# A nanobody against a helix-turn-helix protein from Niabella

We started with a nanobody set against a helix-turn-helix domain-containing protein from Niabella.

Target, possibly a single domain: MKYFRTQLHLSQRELAAFLGISQSLLSMYEKDLRELPAGASLKLSQLQLQLQQFQRQKPAPDPKRSLHTQKSMLKLEKLLNRQILKAENDAERLGDVLDKMKEQQKQLELKLAFIKRLMEKDGPWPEDMSWMRNTALDARADLDGCDTAQQQPVIYKLLLLKAKLEVARQMQEIVKNNYRENRRRRVCED

Starting nanobody: QVQLQESGGGTVQPGGSLKLSCSAAPESFILLNPVGWFRQAPGQEREFVAGIKWVRRETYYADSVKGRFTISRDNAMNAVYLQMNSVKAEDTAVYYCAASHSGKDVRREGGYSYWGQGTQVTVSS

Predicted starting complex, target first:
């Protein structure tokens, strides 16, 4: 009884209304506490038989429902295409930023190492030590803007964008497969 | 710093096939885009062979290898491959894997920041 009703997504109220009984009586019947009146019992048995016969006939899908489903799939496909294009553009832009940071870091690290070499005790320009100290200080400050620590947020955003692309492309395949299945069902209709 | 390493080189007969591999460390190819293959024959300039911008699902080939070579990426294996089919004597060269984070100019050496050591491919009967 409860299996039959829930199989069709029917509330106790809906089924009781069809059977011409109170919801309370139907509830007690489902708990094995009361019997249904003969008229309601017969109507219920007839409804169950009609459902069984209907399920054996493999009914054709609702044409309005199939068209609605296709329109929804097309809307999702359009949204996915837009999100993929934006994510592709953003990933290339951030890759460019990351390359520039890595190149700048390489240059500044070479500059700093070279200046430190020139500042050694037997260096060639002892009169230029103020310039060398200031230039090294500036190089260290510039590294704070492009070093490994500053690159990590960019790498994180890149990884997120690449994961988004993977998921969106998988969803595109799911949508394409569902569209082909829905079209096959329509073609087999007749 | 990113280190690229080629493997799979060797000797192959004309008309045969060979598969080159490129690995990357410490970064994976998920961060490296584009990835390309270049080659240099003795006495010649290094030339573009194939490239992949996997973020956009785009592949690029030199006219001399189009239809014979295929570049691909395998996320699970963290590798980029060059499948060489119908090889010719003119394909004899040292093959280099190259990569960067920037998607600019996949066909030119200047578009790549990291390079492998190279692997020899020799086509001989």
């Amino acid at each position: 009884m409860k299996y039959f009703r829930t199989q069709l997504h029917l509330s106790q109220r809906e089924l009781a209304a069809f059977l011409g009984i109170s919801q309370s009586l139907l509830s007690m019947y489902e708990k094995d506490l009361r019997e249904l009146p003969a008229g309601a019992s017969l109507k219920l048995s007839q409804l169950q038989l009609q459902l069984q016969q209907f399920q054996r006939q493999k009914p054709a899908p609702d044409p309005k429902r199939s068209l609605h489903t296709q329109k929804s799939m097309l809307k999702l496909e359009k949204l996915l295409n837009r999100q993929i294009l934006k994510a592709e553009n953003d990933a290339e832009r951030l890759g460019d930023v990351l390359d520039k940071m890595k190149e700048q870091q390489k240059q500044l690290e070479l500059k700093l190492a070279f200046i430190k070499r020139l500042m050694e005790k037997d260096g060639p320009w002892p009169e230029d030590m103020s310039w060398m100290r200031n230039t090294a200080l500036d190089a260290r400050a510039d590294l704070d803007g492009c070093d490994t620590a500053q690159q990590q947020p960019v790498i994180y955003k890149l990884l997120l964008l690449k994961a988004k692309l993977e998921v969106a492309r998988q969803m595109q395949e799911i949508v394409k497969n569902n569209y082909r299945e829905n079209r096959r069902r329509r073609v087999c209709e007749d | 710093q990113v280190q690229l390493q080629e493997s799979g080189g060797g000797t192959v007969q004309p008309g045969g096939s060979l598969k080159l591999s490129c690995s990357a460390a410490p970064e994976s190819f998920i961060l490296l885009n584009p990835v390309g293959w270049f080659r240099q024959a003795p006495g010649q300039e290094r030339e573009f062979v194939a490239g992949i911008k996997w973020v956009r699902r785009e592949t690029y080939y030199a006219d001399s290898v189009k239809g014979r070579f295929t570049i691909s990426r395998d996320n699970a294996m963290n590798a980029v491959y060059l499948q060489m089919n119908s090889v010719k004597a003119e394909d004899t060269a040292v093959y280099y894997c190259a990569a960067s984070h920037s998607g600019k100019d996949v066909r030119r050496e200047g578009g790549y920041s990291y390079w492998g050591q190279g692997t020899q491919v020799t086509v001989s009967s």

Numbering is sequential along each chain, without an antibody scheme. All structures and binding changes here were predicted by computation, and none was observed experimentally.

The nanobody lay across target helices. In CDR1, I30 and L31 covered a greasy patch formed by target I155, L158 and L159. In CDR2, W54 rested on target K162, V55 and R56 met target E88, and R57 sat near target R169. CDR3 reached target D96 through K102. Each mutant was compared with the baseline, the best design up to that point.

## Mutant 1

H101→F, G103→S and Y114→I, all in CDR3, were predicted to stabilize the complex. Phenylalanine gave up histidine's hydrogen bonds to target D99 but still lay against target L98, D99 and K102, where a nonpolar ring may suit the leucine and lysine's carbon chain. Neither S103 nor I114 made steady contact. No substitution could be credited alone, and all three entered the baseline.

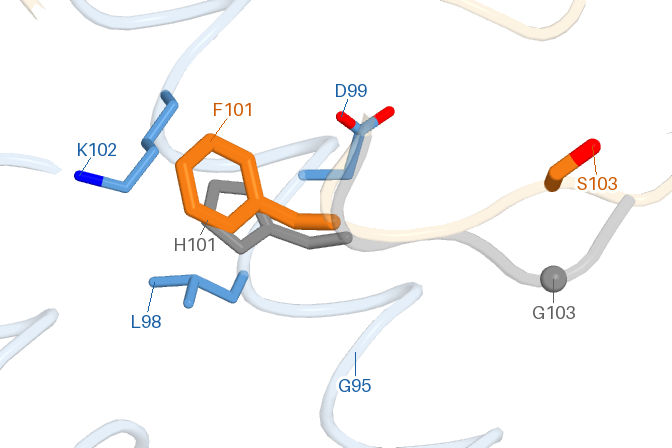
H101→F and G103→S near target L98, D99 and K102, with old side chains gray, new ones orange and target residues blue. These views use one predicted model apiece and draw its polar contacts as dashes; the text follows the consensus of the predictions, so the two can differ.

## Mutant 2

In CDR2, W54→F, V55→W and R56→N brought a large predicted loss. F54 stayed on target K162, and the bulky W55 traded target E88 for K162 and L165. Short, neutral N56 lost arginine's salt bridges to target E88 and E92 and its hydrogen bond to N89, a plausible source of the damage.

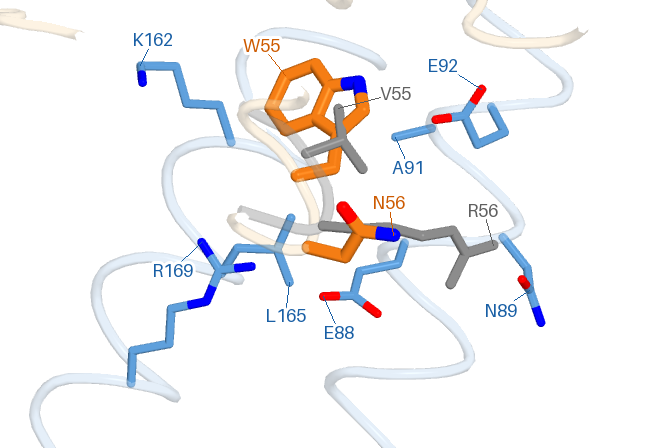
V55→W and R56→N with target E88, N89, E92, K162 and L165.

## Mutant 3

P34→G in CDR1 left predicted stability about unchanged. Neither residue touched the target steadily. Neighboring N33 gained a hydrogen bond to target E92, while R56 lost its packing there. The baseline kept proline.

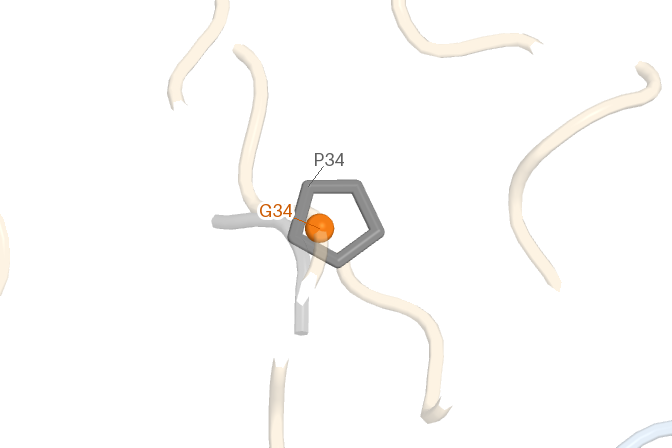
P34→G, with no target residue close enough to draw.

## Mutant 4

L31→M, R56→P and S102→T, one in each CDR, were predicted to destabilize the complex severely. No reliable pose emerged, so new contacts could not be read. Previously, L31 had covered target I155 and L158, and S102 had hydrogen-bonded to target D96. Proline could not have supplied R56's charge.

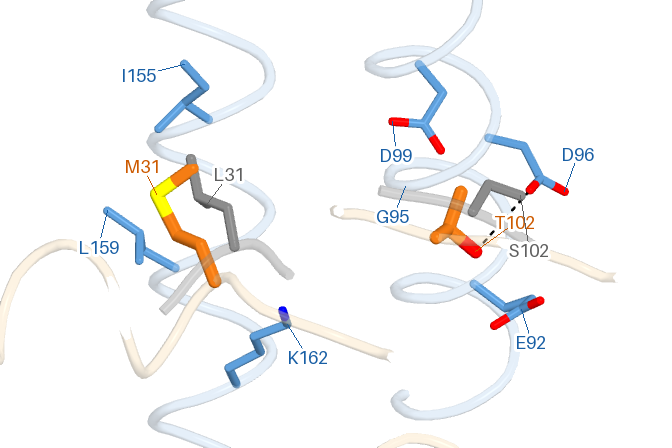
S102→T and L31→M with target D96, D99, I155 and L159.

## Mutant 5

A predicted loss followed R57→D in CDR2 with S100→G and S102→E in CDR3. D57 removed a like-charge pairing with target R169, but also the packing against it, and G100 made no steady contact. E102 left target D96 and D99 for a salt bridge with K162. Perhaps those aspartates repelled the new acid.

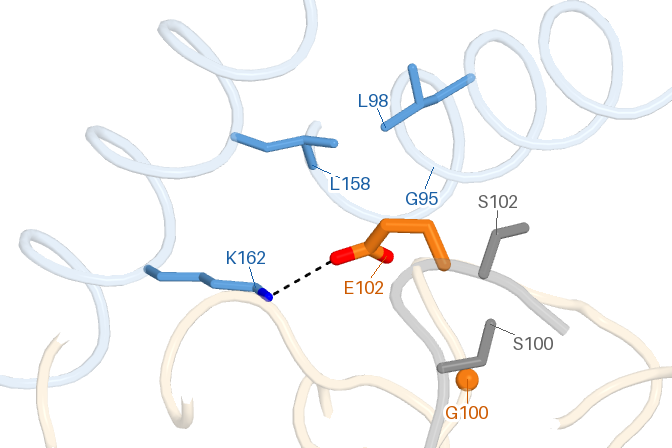
S102→E and S100→G with target G95, L98, L158 and K162, the old binder laid onto the new pose.

## Mutant 6

V55→Y, R57→E and F101→E produced a large predicted loss. Their placement on the target was too uncertain to interpret. Tyrosine may have crowded valine's spot against target E88 and A91, and E101 would have brought negative charge beside target D99.

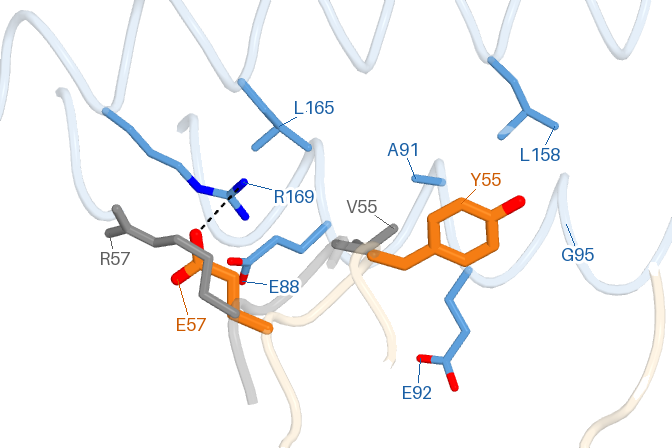
V55→Y and R57→E with target E88, A91 and R169.

## Mutant 7

With S28→T in CDR1, W54→L and S103→G, the prediction hardly moved. Position 28 stayed clear of the target, L54 lost tryptophan's contact with target K162, and G103 only grazed target E92. The tryptophan therefore seemed dispensable, although none of these substitutions was kept.

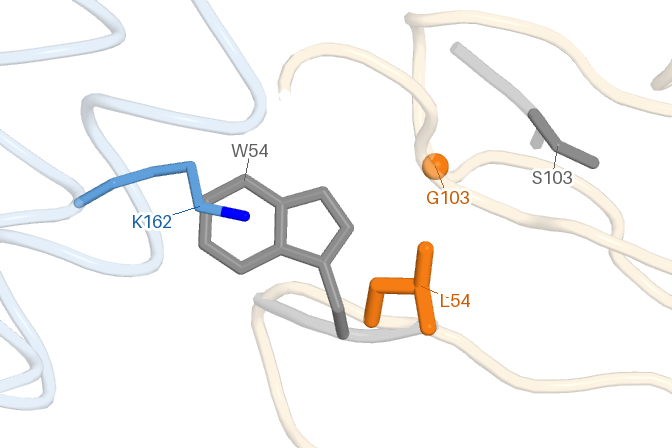
W54→L and S103→G with target K162.

## Mutant 8

V55→R, R56→H and S102→Y were predicted to destabilize the complex sharply. Without a trustworthy pose, the cause remained open. Two small contact residues had grown much larger, and histidine, shorter and mostly neutral, was unlikely to replace R56 between target E88 and E92.

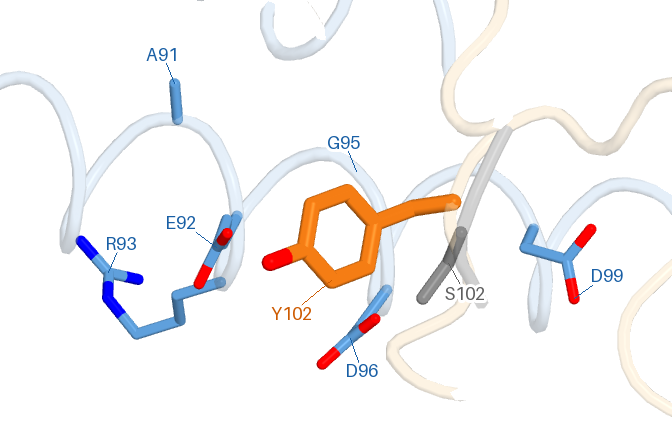
S102→Y with target E92, D96 and D99, the mutant laid onto the earlier pose.

## Mutant 9

I30→F in CDR1, W54→L and R107→G in CDR3 gave a predicted gain. F30 kept isoleucine's packing on target L159, and the backbones of F30, L31 and L32 now hydrogen-bonded to target K162. L54 again had no steady contact, and position 107 had none before or after. A better-seated CDR1 may explain the result, and the three substitutions were carried forward together.

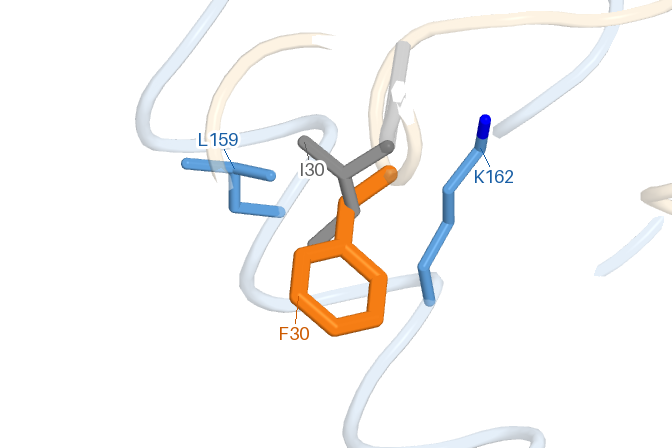
I30→F with target L159 and K162.

## Mutant 10

P34→G, tried on the new baseline, was predicted to stabilize the complex. Glycine itself made no steady contact. However, N33 exchanged its hydrogen bond to target E92 for bonds to target K162 and the A91 backbone, and R57 gained a salt bridge to target E166. Removing proline's rigidity may have let the loop settle. We kept G34, whose effect evidently depended on the surrounding sequence.

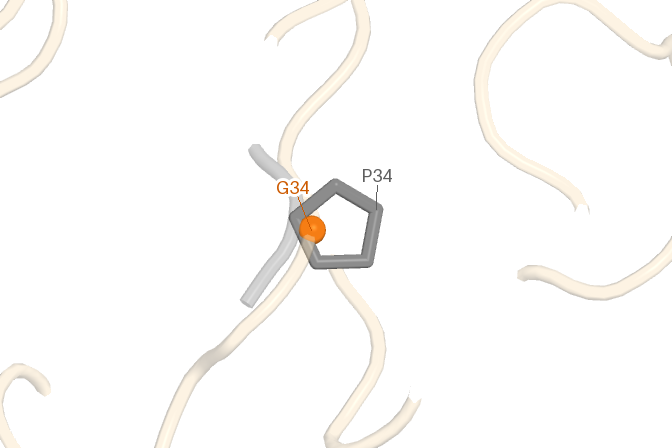
P34→G, with no target residue within drawing range.

## Mutant 11

L32→I in CDR1, with K53→R and R56→S in CDR2, led to a large predicted loss. I32 preserved the backbone hydrogen bond to target K162, and R53 formed a salt bridge with target E92. S56, though, only brushed the target. An arginine nearby apparently could not replace R56's hold on target E88, N89 and E92.

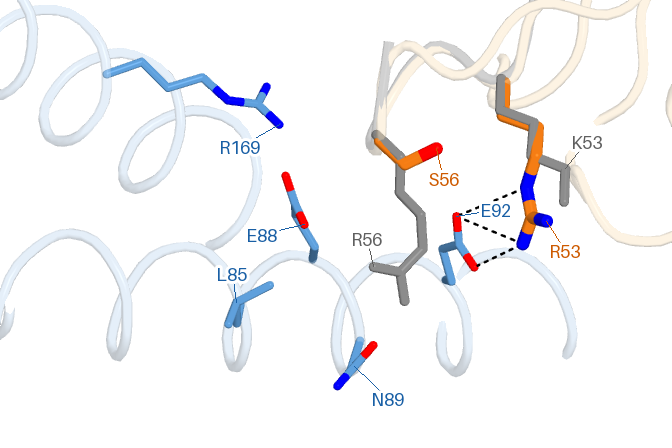
R56→S and K53→R with target E88, N89 and E92.

## Mutant 12

For V55→N, R56→L and S103→K, the predicted loss was large. N55 hydrogen-bonded to target K162 but gave up valine's packing on target E88, A91 and E92. Nonpolar L56 lost the salt bridges, and K103 merely leaned on target E92, where serine had made a hydrogen bond. The acidic patch seemed poorly served.

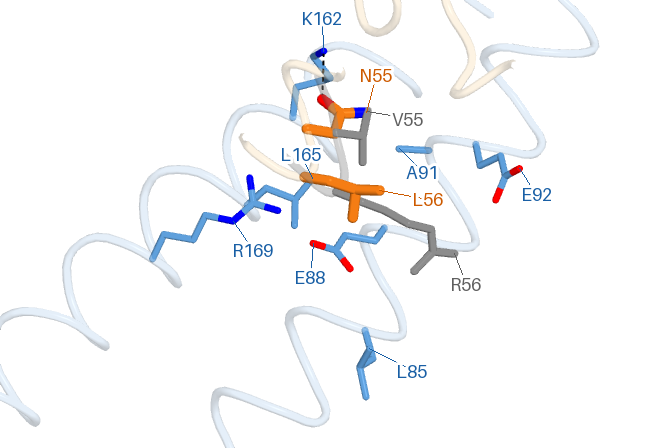
V55→N and R56→L with target E88, A91, E92 and K162.

## Mutant 13

R56→M, with S102→I and S113→N in CDR3, was predicted to destabilize the complex greatly. No dependable binding arrangement was found. Methionine lacks the charge that paired with target E88 and E92, and isoleucine lacks a hydroxyl for target D96. S113 had scarcely reached target D99.

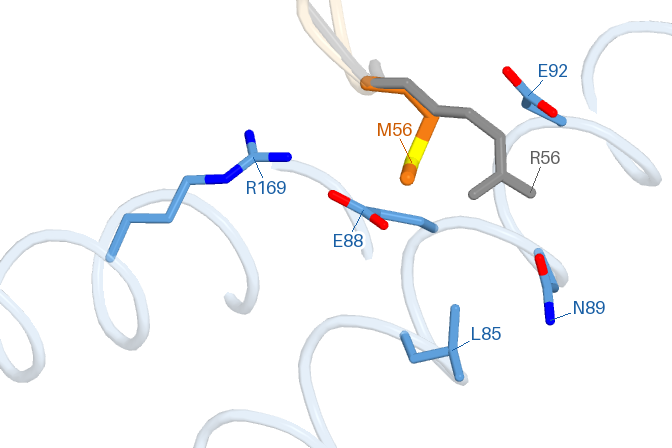
R56→M with target E88, N89 and E92, the mutant laid onto the earlier pose.

## Mutant 14

F101→L alone gave a predicted loss. Leucine retained the packing on target D99 and K102 and even added L98, so the contacts did not explain the outcome. The broad, flat ring may simply have fitted this surface better.

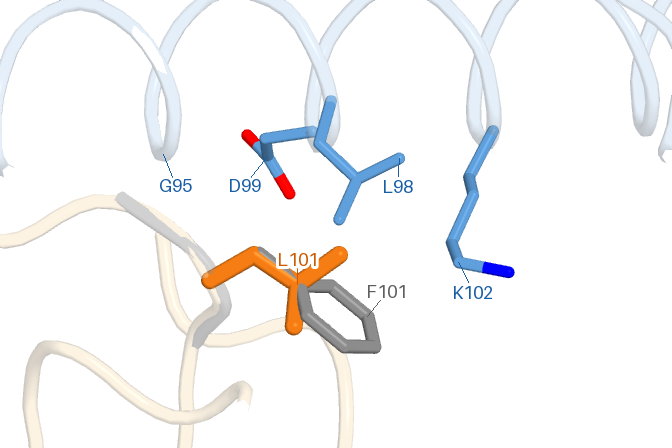
F101→L with target L98, D99 and K102.

## Mutant 15

N33→R, R57→W and S103→T were predicted to destabilize the complex substantially. R33 left target A91 and K162 to form salt bridges with E92 and D96, while R56 lost its own bridge to E92, possibly through competition. W57 stayed on target R169 but could not pair with E166, and T103 lost serine's hydrogen bond to E92.

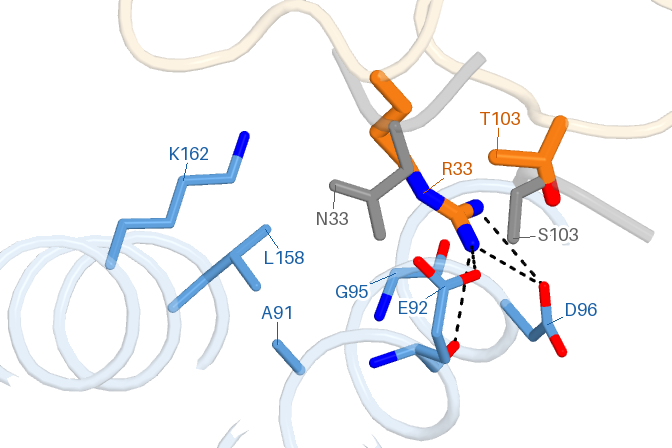
N33→R and S103→T with target A91, E92, D96 and K162.

## Mutant 16

A large predicted loss came with R56→Q, R57→I and S103→R. The pose was unreliable. Both CDR2 charges, formerly paired with target E88, E92 and E166, were gone, and an arginine replacing the serine beside E92 evidently did not compensate.

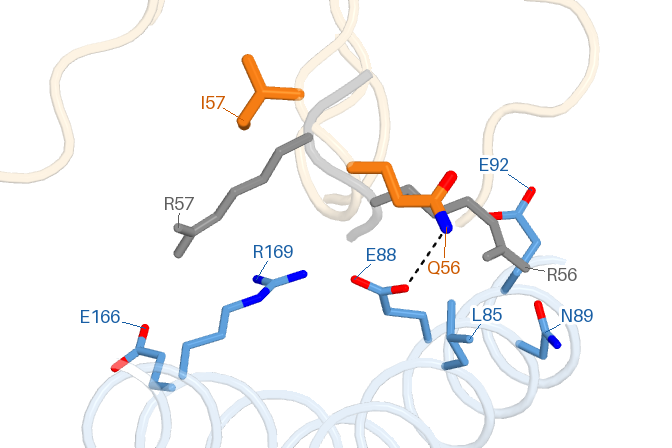
R56→Q and R57→I with target E88, E92, E166 and R169.

## Mutant 17

R56→E, F101→H and S113→N were predicted to destabilize the complex heavily. H101 recovered its original hydrogen bonds to target D99, and N113 bonded there too. But E56 placed a negative charge close to target E92, and repulsion in place of salt bridges probably outweighed those additions.

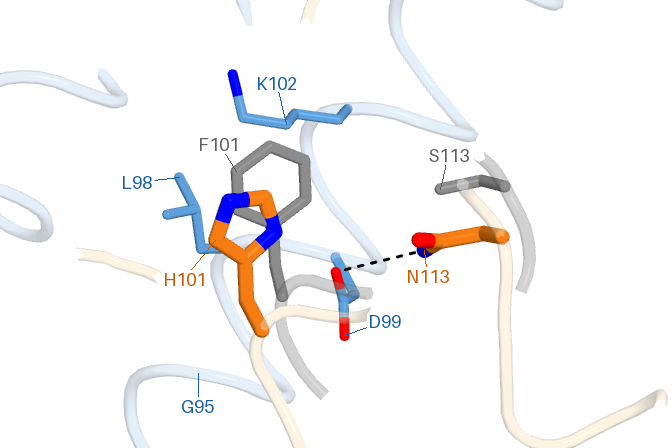
F101→H and S113→N with target L98, D99 and K102.

## What this target wants

Mutant 10 was the best design, a large predicted gain over the start with a moderately confident interface. It carried I30→F, P34→G, W54→L, H101→F, G103→S, R107→G and Y114→I.

Final nanobody: QVQLQESGGGTVQPGGSLKLSCSAAPESFFLLNGVGWFRQAPGQEREFVAGIKLVRRETYYADSVKGRFTISRDNAMNAVYLQMNSVKAEDTAVYYCAASFSSKDVGREGGYSIWGQGTQVTVSS

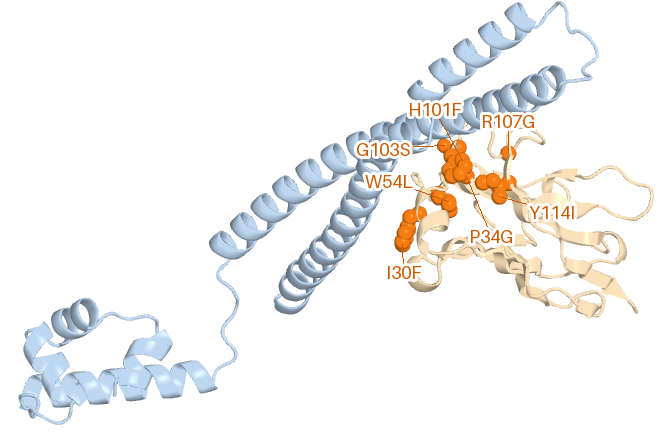
The final complex, with the target pale blue, the nanobody pale orange and side chains that differ from the start as orange spheres.

The predictions favored arginine at binder position 56, facing target E88, N89 and E92. Every mutant replacing it suffered a large predicted loss, although each also carried other substitutions. Beside it, they favored compact, nonpolar V55 against target A91, and R57 within reach of target E166.

In CDR1, the favored arrangement put hydrophobic F30 and L31 at the target's I155 and L159 patch, with the loop backbone and N33 hydrogen-bonding to target K162. Flexible G34 helped in the later baseline. In CDR3, phenylalanine was preferred over leucine at 101, against target D99 and K102, with small serines at 102 and 103 bonding to target D96 and E92.

The predictions argued against removing or reversing R56's charge and, more tentatively, against enlarging positions 55 and 102 or putting acids near the target's aspartates. New salt bridges elsewhere did not rescue mutants that disturbed these contacts.